The target was a xylose isomerase-like TIM barrel domain-containing protein from leotiomyceta.

Target sequence: MVREAIYQNIDFWRLESEPASKSGHLVDRSFILQKVPELRVTADISHWVVVCERLLDQGEEDREILDRLIPHVRHIHARMGTTQSSQCPEPLNPAFGAERQFFESLWLRIVKSRQQTDPNCRITWVPEYGPFPYHPIGTAQTFEELADSEGKRLEALFEFAVSQS

Starting minibinder: RHVEVSVPLDDPDVPPSDIPPHQLDGVTVFSAVKDGTVNLLVFDDAPDSRAVTRVSVEVTAGDRAVRADIVVDNIAGTIDVDARVVR

Modelled complex:
């Protein structure tokens, strides 16, 4: 799944360059995506969640931002975050159930959108878990172990989603 | 750890539907309907526990339904799914 993502390395996927305090800045950036239909982006949404300090599932404005983003995504950083951190060290802990549901639902929407738009197109993804200070000290898994376990779990999930599209 | 199970329906024209995942007691079930078949993907969310967990889910597809009785045995390291059409 990862081997075919080499056409365009546009660094537009680093949308965190400004300290956005509210979703209004995300609306402005999502509008650029509509104006440039050929633009390809990496979905690294844990950064958007932590900047907004909330999940992006609240109301029409959030839905419109994500609707504008999804058709442009060609690569997914499949790292689950929380409202307070760009990296969750225990994605399967029930305490983070709301976050997990939001991220997995969004990633599945991206995969479905690519399959429906062009079944011959590939989408790539990586469990982009990083070391300290992204990964807390004293966790049950190292960041490498977490990347491996999430990689296996999400591979099964994404393969299922593709097969059912 | 996961398993995938397919349950054919006797009505191939049942439309696809979005079915929210079921998350119960450290078990997550994704489901989809395609080509008259209900497909289930079952994850063990707590593979390091020493628990045996039993959950049941019902998946609706149009007027049809599939019941899945799931046993996640983290002592034995197995996931057993008994899934069948109930409506």
């Amino acid at each position: 799944m990862v081997r075919e993502a080499i056409y365009q390395n546009i660094d537009f996927w680093r949308l965190e360059s400004e300290p956005a305090s509210k979703s209004g800045h995300l609306v402005d950036r999502s509008f650029i995506l509509q104006k440039v239909p050929e633009l390809r982006v990496t979905a690294d949404i844990s950064h958007w969640v932590v900047v907004c300090e909330r999940l992006l599932d609240q109301g029409e404005e959030d839905r419109e931002i994500l609707d504008r983003l999804i058709p442009h995504v060609r690569h997914i950083h499949a790292r689950m975050g929380t409202t307070q951190s760009s990296q969750c060290p225990e994605p399967l802990n029930p305490a983070f159930g709301a976050e997990r549901q939001f991220f997995e639902s969004l990633w599945l929407r991206i995969v479905k959108s690519r399959q429906q738009t062009d079944p011959n197109c590939r989408i790539t993804w990586v469990p982009e878990y990083g070391p300290f200070p992204y990964h807390p000290i004293g966790t049950a898994q190292t960041f490498e172990e977490l990347a491996d376990s999430e990689g296996k779990r999400l591979e099964a999930l994404f393969e299922f989603a593709v097969s059912q599209s | 750890r996961h398993v995938e199970v397919s349950v054919p329906l006797d009505d191939p024209d049942v439309p696809p539907s979005d079915i929210p995942p079921h998350q119960l007691d450290g078990v997550t079930v994704f489901s989809a309907v395609k080509d008259g078949t209900v497909n289930l993907l079952v994850f063990d969310d707590a593979p390091d526990s020493r628990a045996v967990t039993r959950v049941s889910v019902e998946v609706t597809a149009g007027d049809r339904a599939v019941r899945a009785d799931i046993v996640v045995d983290n002592i034995a390291g197995t996931i057993d799914v008994d899934a069948r059409v109930v409506r």

All structures and outcomes here were computed predictions of the interface, not measurements.

## Mutant 1

We begin with V33A/L41D. The binder's Val33, on strand 3, only grazed target Gln164, while its Leu41, on strand 4, lay against target Leu157 and Phe160. Predicted affinity fell sharply, and the starting design stayed. No reliable binding arrangement emerged. A charge beside two hydrophobic side chains was probably costly, although neither change was tested alone.

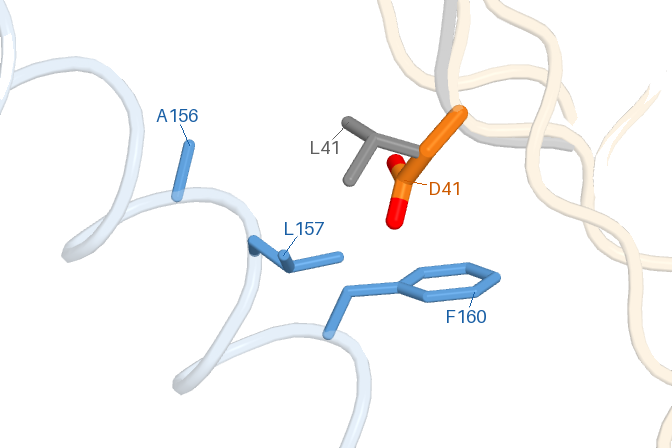
L41D laid onto the earlier pose, with the old side chain gray, the new one orange, and target Ala156, Leu157 and Phe160 blue. The close-ups each come from a single predicted structure, whose polar contacts are dashed; the description keeps to bonds found in a majority of the models.

## Mutant 2

Next came F30Y/N39R. Binder Phe30 touched target Leu108, Leu157 and Phe160; binder Asn39 touched target Phe160 and hydrogen-bonded to Gln164. The pair was predicted to be tolerated, with no clear gain, and was not kept. The tyrosine hydrogen-bonded to target Arg100 and Glu104 but left Leu108, and the arginine bonded to Ser163 instead of Gln164. Gains and losses may have cancelled.

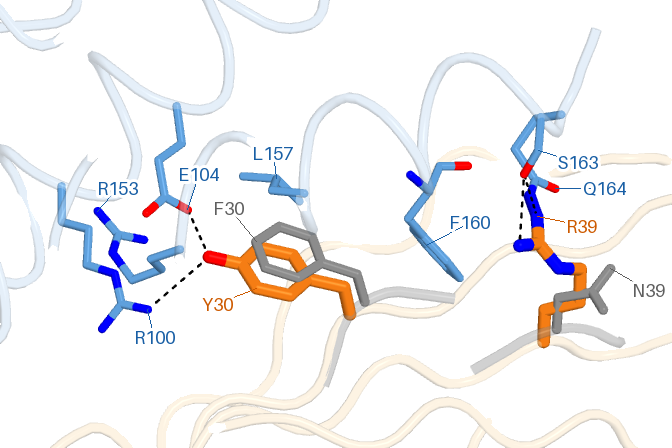
F30Y/N39R with target Arg100, Glu104, Phe160, Ser163 and Gln164.

## Mutant 3

E4R/F30M changed the binder's Glu4, which rested on target Phe160 from strand 1, and the phenylalanine facing target Leu108, Leu157 and Phe160. This mutant came out ahead in the prediction and became the best design so far. The arginine added a hydrogen bond to target Ser163, and the methionine extended the hydrophobic contacts to Ala161. Binder Pro21 and Gln23 also gained contacts. Either change could have been responsible.

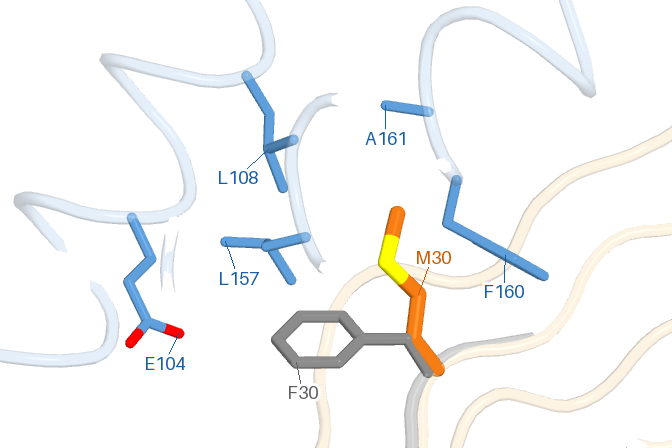
F30M among target Leu108, Leu157, Phe160 and Ala161.

## Mutant 4

P21N/F43D replaced binder Pro21, which met target Leu108, and binder Phe43, which covered Arg153, Ala156 and Leu157 on a target helix. The pair was predicted to be severely damaging. The asparagine hydrogen-bonded to target Gln101 and Glu104, but the aspartate retained only Leu157. Losing the ring's broad nonpolar surface may have outweighed the new bonds.

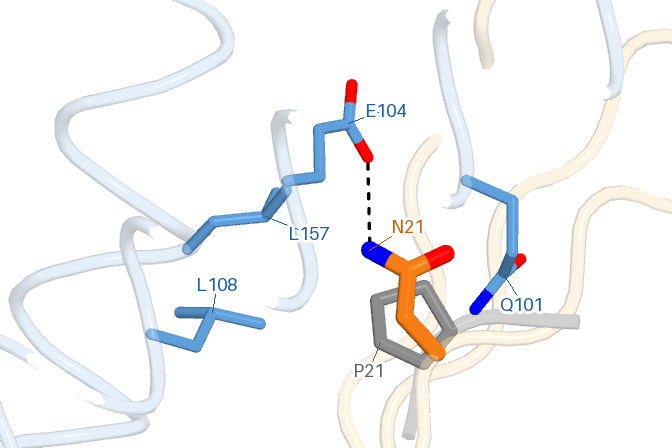
P21N beside target Gln101, Glu104 and Leu108.

## Mutant 5

In H2R/D18E, the old histidine touched target Ala156, and the old aspartate, in a loop, formed a salt bridge with target Lys112. Predicted affinity was much lower. Both contacts survived, but binder Met30 lost target Leu108 and Leu157, and binder Gln23 lost its bond to target Gly97. The longer side chains may have shifted how the binder sat.

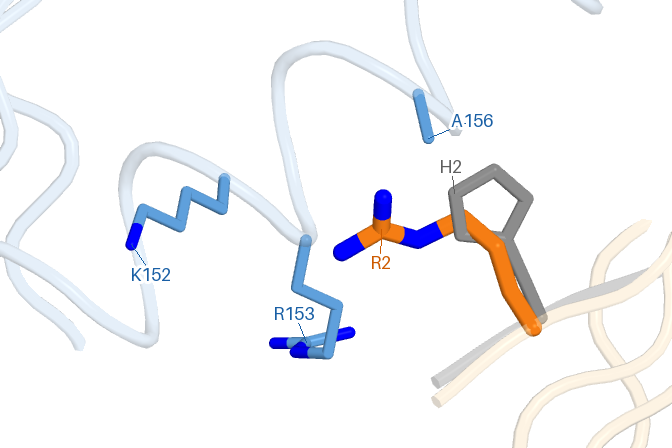
H2R near target Lys152, Arg153 and Ala156.

## Mutant 6

F43L changed only the strand 4 ring lying across target Arg153, Ala156 and Leu157. It came out behind in the prediction. Leucine merely brushed those residues, suggesting that hydrophobic character was not enough here without phenylalanine's reach and flat face.

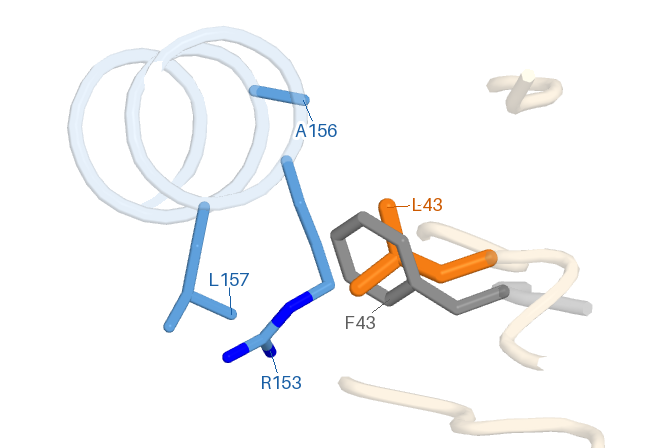
F43L opposite target Arg153, Ala156 and Leu157.

## Mutant 7

R4Y replaced the binder arginine that leaned on target Phe160 and hydrogen-bonded to Ser163. Predicted affinity dropped steeply. Tyrosine kept the packing but not the bond, and binder Gln23 lost its bond to target Gly97. Arginine probably suited this site because it combines a long stem for packing with a polar tip.

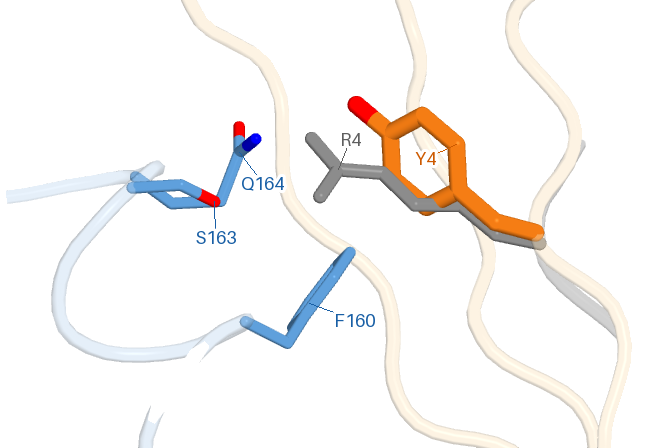
R4Y with target Phe160, Ser163 and Gln164.

## Mutant 8

T28F/F43R altered binder Thr28, a hydrogen-bond partner of target Arg100, and the ring over target Arg153, Ala156 and Leu157. The prediction put it far behind, and the binder could not be placed with confidence. Phenylalanine lacks threonine's hydroxyl, and the new arginine might have repelled target Arg153, but these possible costs could not be separated.

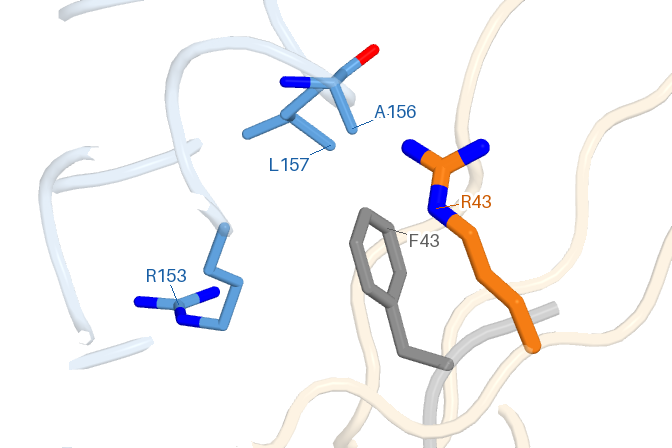
F43R laid onto the earlier pose, by target Arg153, Ala156 and Leu157.

## Mutant 9

With E4R/F30M still the best design so far, P21I replaced the strand 2 proline touching target Leu108. Predicted affinity rose, and the change was carried forward. Isoleucine reached target Gln101 and Glu104 as well as Leu108, while binder Ile19 settled against target Leu108, Phe160 and Ala161. This wider packing likely outweighed the contacts that binder Met30 and Gln23 gave up.

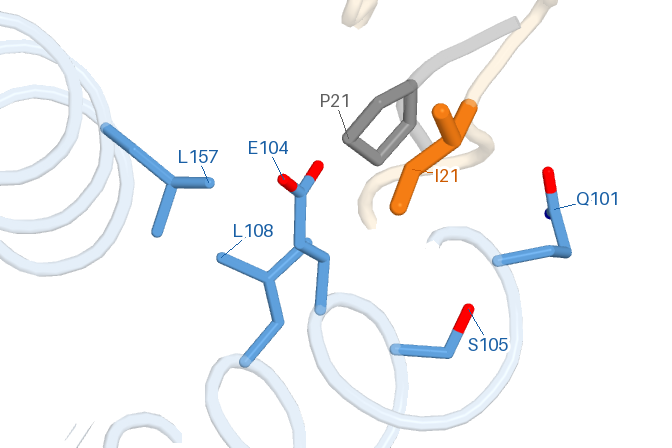
P21I alongside target Gln101, Glu104, Ser105 and Leu108.

## Mutant 10

Then came Q23R/D45K. Binder Gln23 hydrogen-bonded to target Gln101 and the Gly97 backbone, and binder Asp45, in a loop, formed a salt bridge with target Arg100. Predicted affinity was far lower. The arginine kept the backbone bond, but the lysine found no stable partner. Reversing a charge next to target Arg100 was a plausible cause, though the lost Gln101 bond may also have mattered.

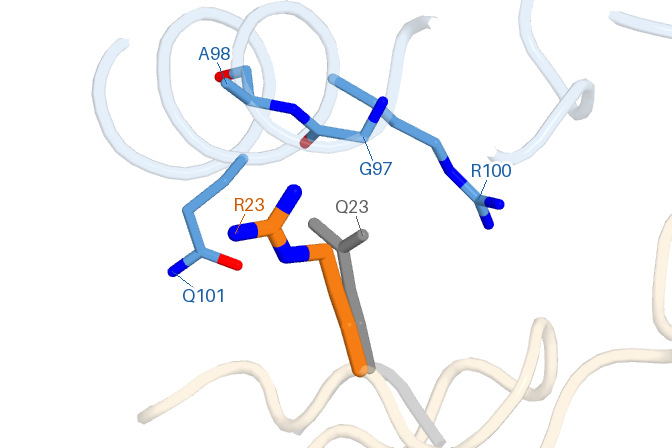
Q23R near target Gly97, Arg100 and Gln101.

## Mutant 11

K34R exchanged a strand 3 lysine that bonded to the backbone of target Ser163 and rested against Gln164. The change was predicted to be highly damaging. Yet arginine preserved both interactions and the charge, and binder Met30 regained target Leu108. The contacts did not explain this result.

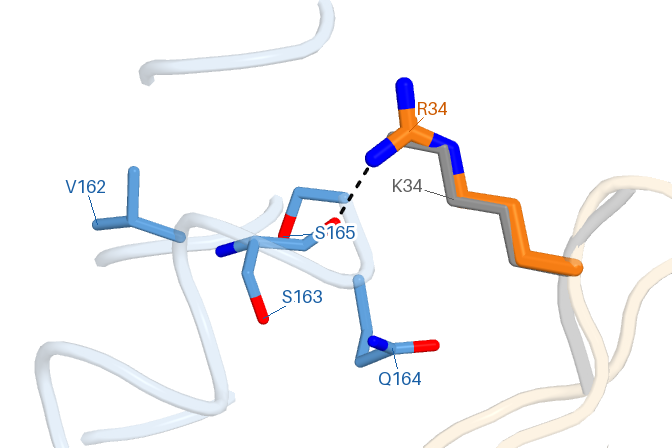
K34R beside target Ser163, Gln164 and Ser165.

## Mutant 12

F43L/D45S changed the binder's ring over target Arg153, Ala156 and Leu157, and its aspartate paired with target Arg100. This mutant came out far behind in the prediction. Both new side chains only skimmed the target, and binder Gln23 moved from target Gly97 to Arg100 and Glu104. Losing the salt bridge probably compounded the poorer packing already seen with leucine.

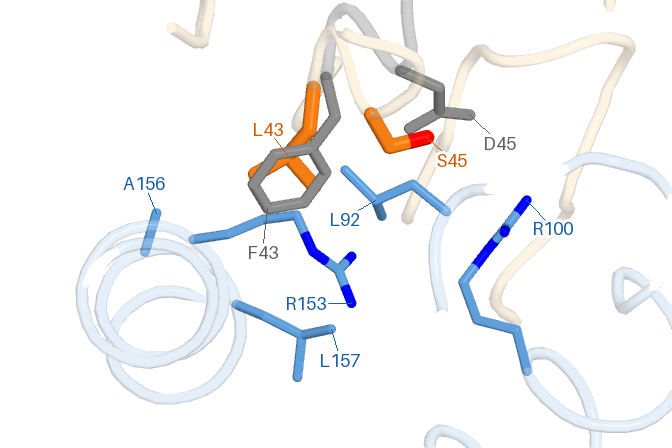
F43L/D45S with target Leu92, Arg100, Arg153, Ala156 and Leu157.

## Mutant 13

P16D/K34R involved a binder loop proline with no lasting target contact, and the lysine beside target Ser163 and Gln164. Predicted affinity fell. The aspartate also lacked a steady partner, while the arginine bonded to the backbone of target Gln164 rather than Ser163. Given mutant 11, the arginine was the likelier cause, though why this loss was smaller remained unclear.

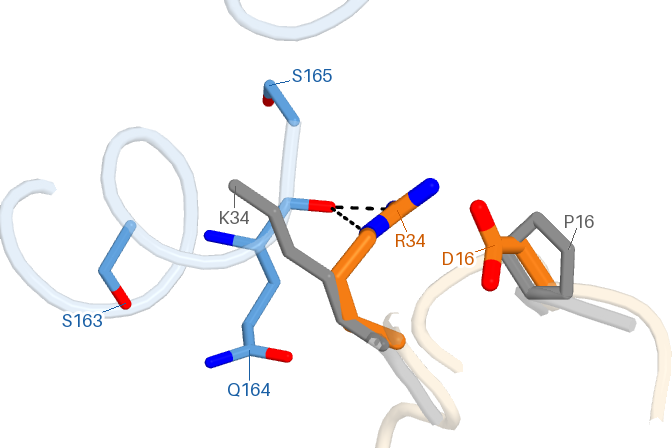
P16D/K34R, with target Ser163, Gln164 and Ser165 drawn.

## Mutant 14

D18W replaced the binder aspartate that paired with target Lys112. Predicted affinity declined greatly. Tryptophan touched target Leu108, Lys112, Ala161 and Gln164, but the salt bridge was gone, and binder Gln23 let go of target Gly97 and Gln101. Extra local packing apparently could not repay those losses.

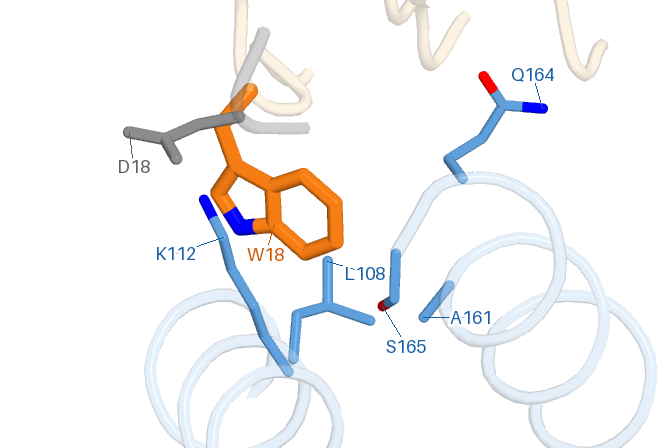
D18W among target Leu108, Lys112, Ala161 and Gln164.

## Mutant 15

M30F/K34H altered two strand 3 residues: the methionine on target Leu157 and Phe160, and the lysine at target Ser163 and Gln164. The pair was predicted to be advantageous, giving a new best design so far. The restored phenylalanine added target Leu108, the histidine bonded to the Gln164 backbone, and binder Leu41 regained target Leu157. Fuller hydrophobic packing may have helped, but neither change could be credited alone.

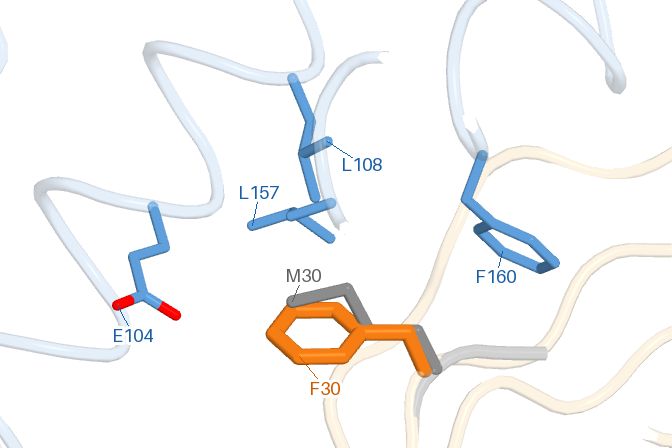
M30F facing target Leu108, Leu157 and Phe160.

## Mutant 16

A32G changed the strand 3 alanine nestled against target Phe160 and Gln164. Predicted affinity was much lower. Glycine scarcely reached either residue. The methyl group probably filled a small space at the interface, and glycine's flexibility may also have loosened the strand.

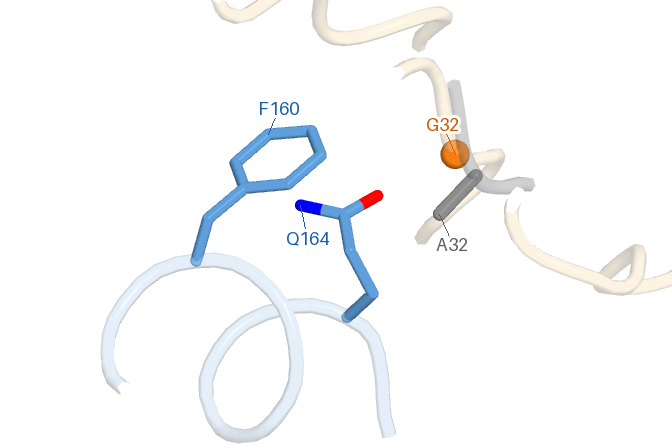
A32G opposite target Phe160 and Gln164.

## Mutant 17

I21V/N39L changed the binder isoleucine, by now against target Gln101, Glu104 and Ser105, and the asparagine that touched target Phe160 and bonded to Gln164. The pair was predicted to be strongly damaging, and no dependable complex emerged. Valine has less reach, and leucine's side chain cannot hydrogen-bond; either might have contributed.

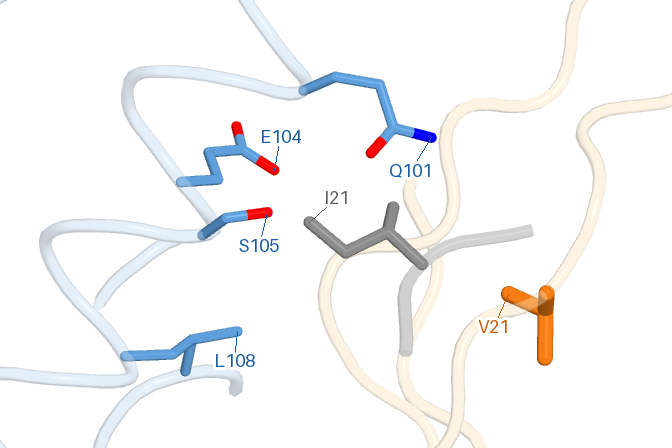
I21V laid onto the earlier pose, by target Gln101, Glu104, Ser105 and Leu108.

## What the predictions favored

The overall best was mutant 15, which differed from the start by E4R/P21I/K34H and had far higher predicted affinity.

Final sequence: RHVRVSVPLDDPDVPPSDIPIHQLDGVTVFSAVHDGTVNLLVFDDAPDSRAVTRVSVEVTAGDRAVRADIVVDNIAGTIDVDARVVR

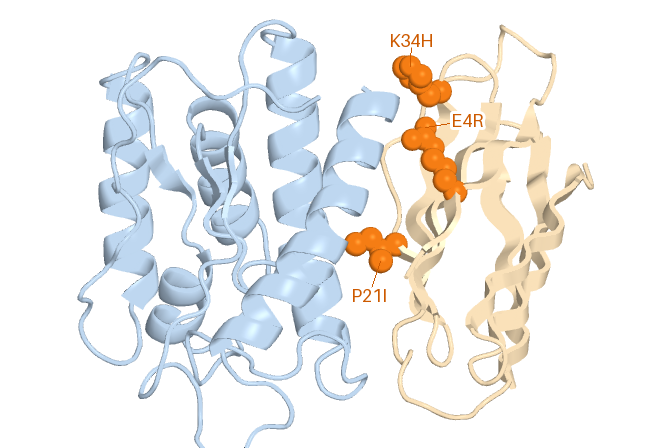
The whole final complex, with the target pale blue, the binder pale orange and the E4R/P21I/K34H side chains as orange spheres.

The predictions favored close nonpolar packing against the target's helices, centered on Leu108, Leu157 and Phe160 and supplied by the binder's Ile19, Phe30, Ala32, Leu41 and Phe43. Single changes in the binder supported phenylalanine over leucine at 43, alanine over glycine at 32, and isoleucine over proline at 21. Both phenylalanine and methionine at 30 appeared in improved designs.

Around that center, the favored binder paired its Asp18 and Asp45 with target Lys112 and Arg100, respectively. Its Arg4 hydrogen-bonded to target Ser163, its Gln23 to target Gly97, its Thr28 to target Arg100, and its His34 and Asn39 to target Gln164.

The predictions argued against tyrosine at binder position 4, tryptophan at 18 and arginine at 34. On the weaker evidence of paired changes, they also favored keeping charges away from 41 and 43 and retaining the acid at 45.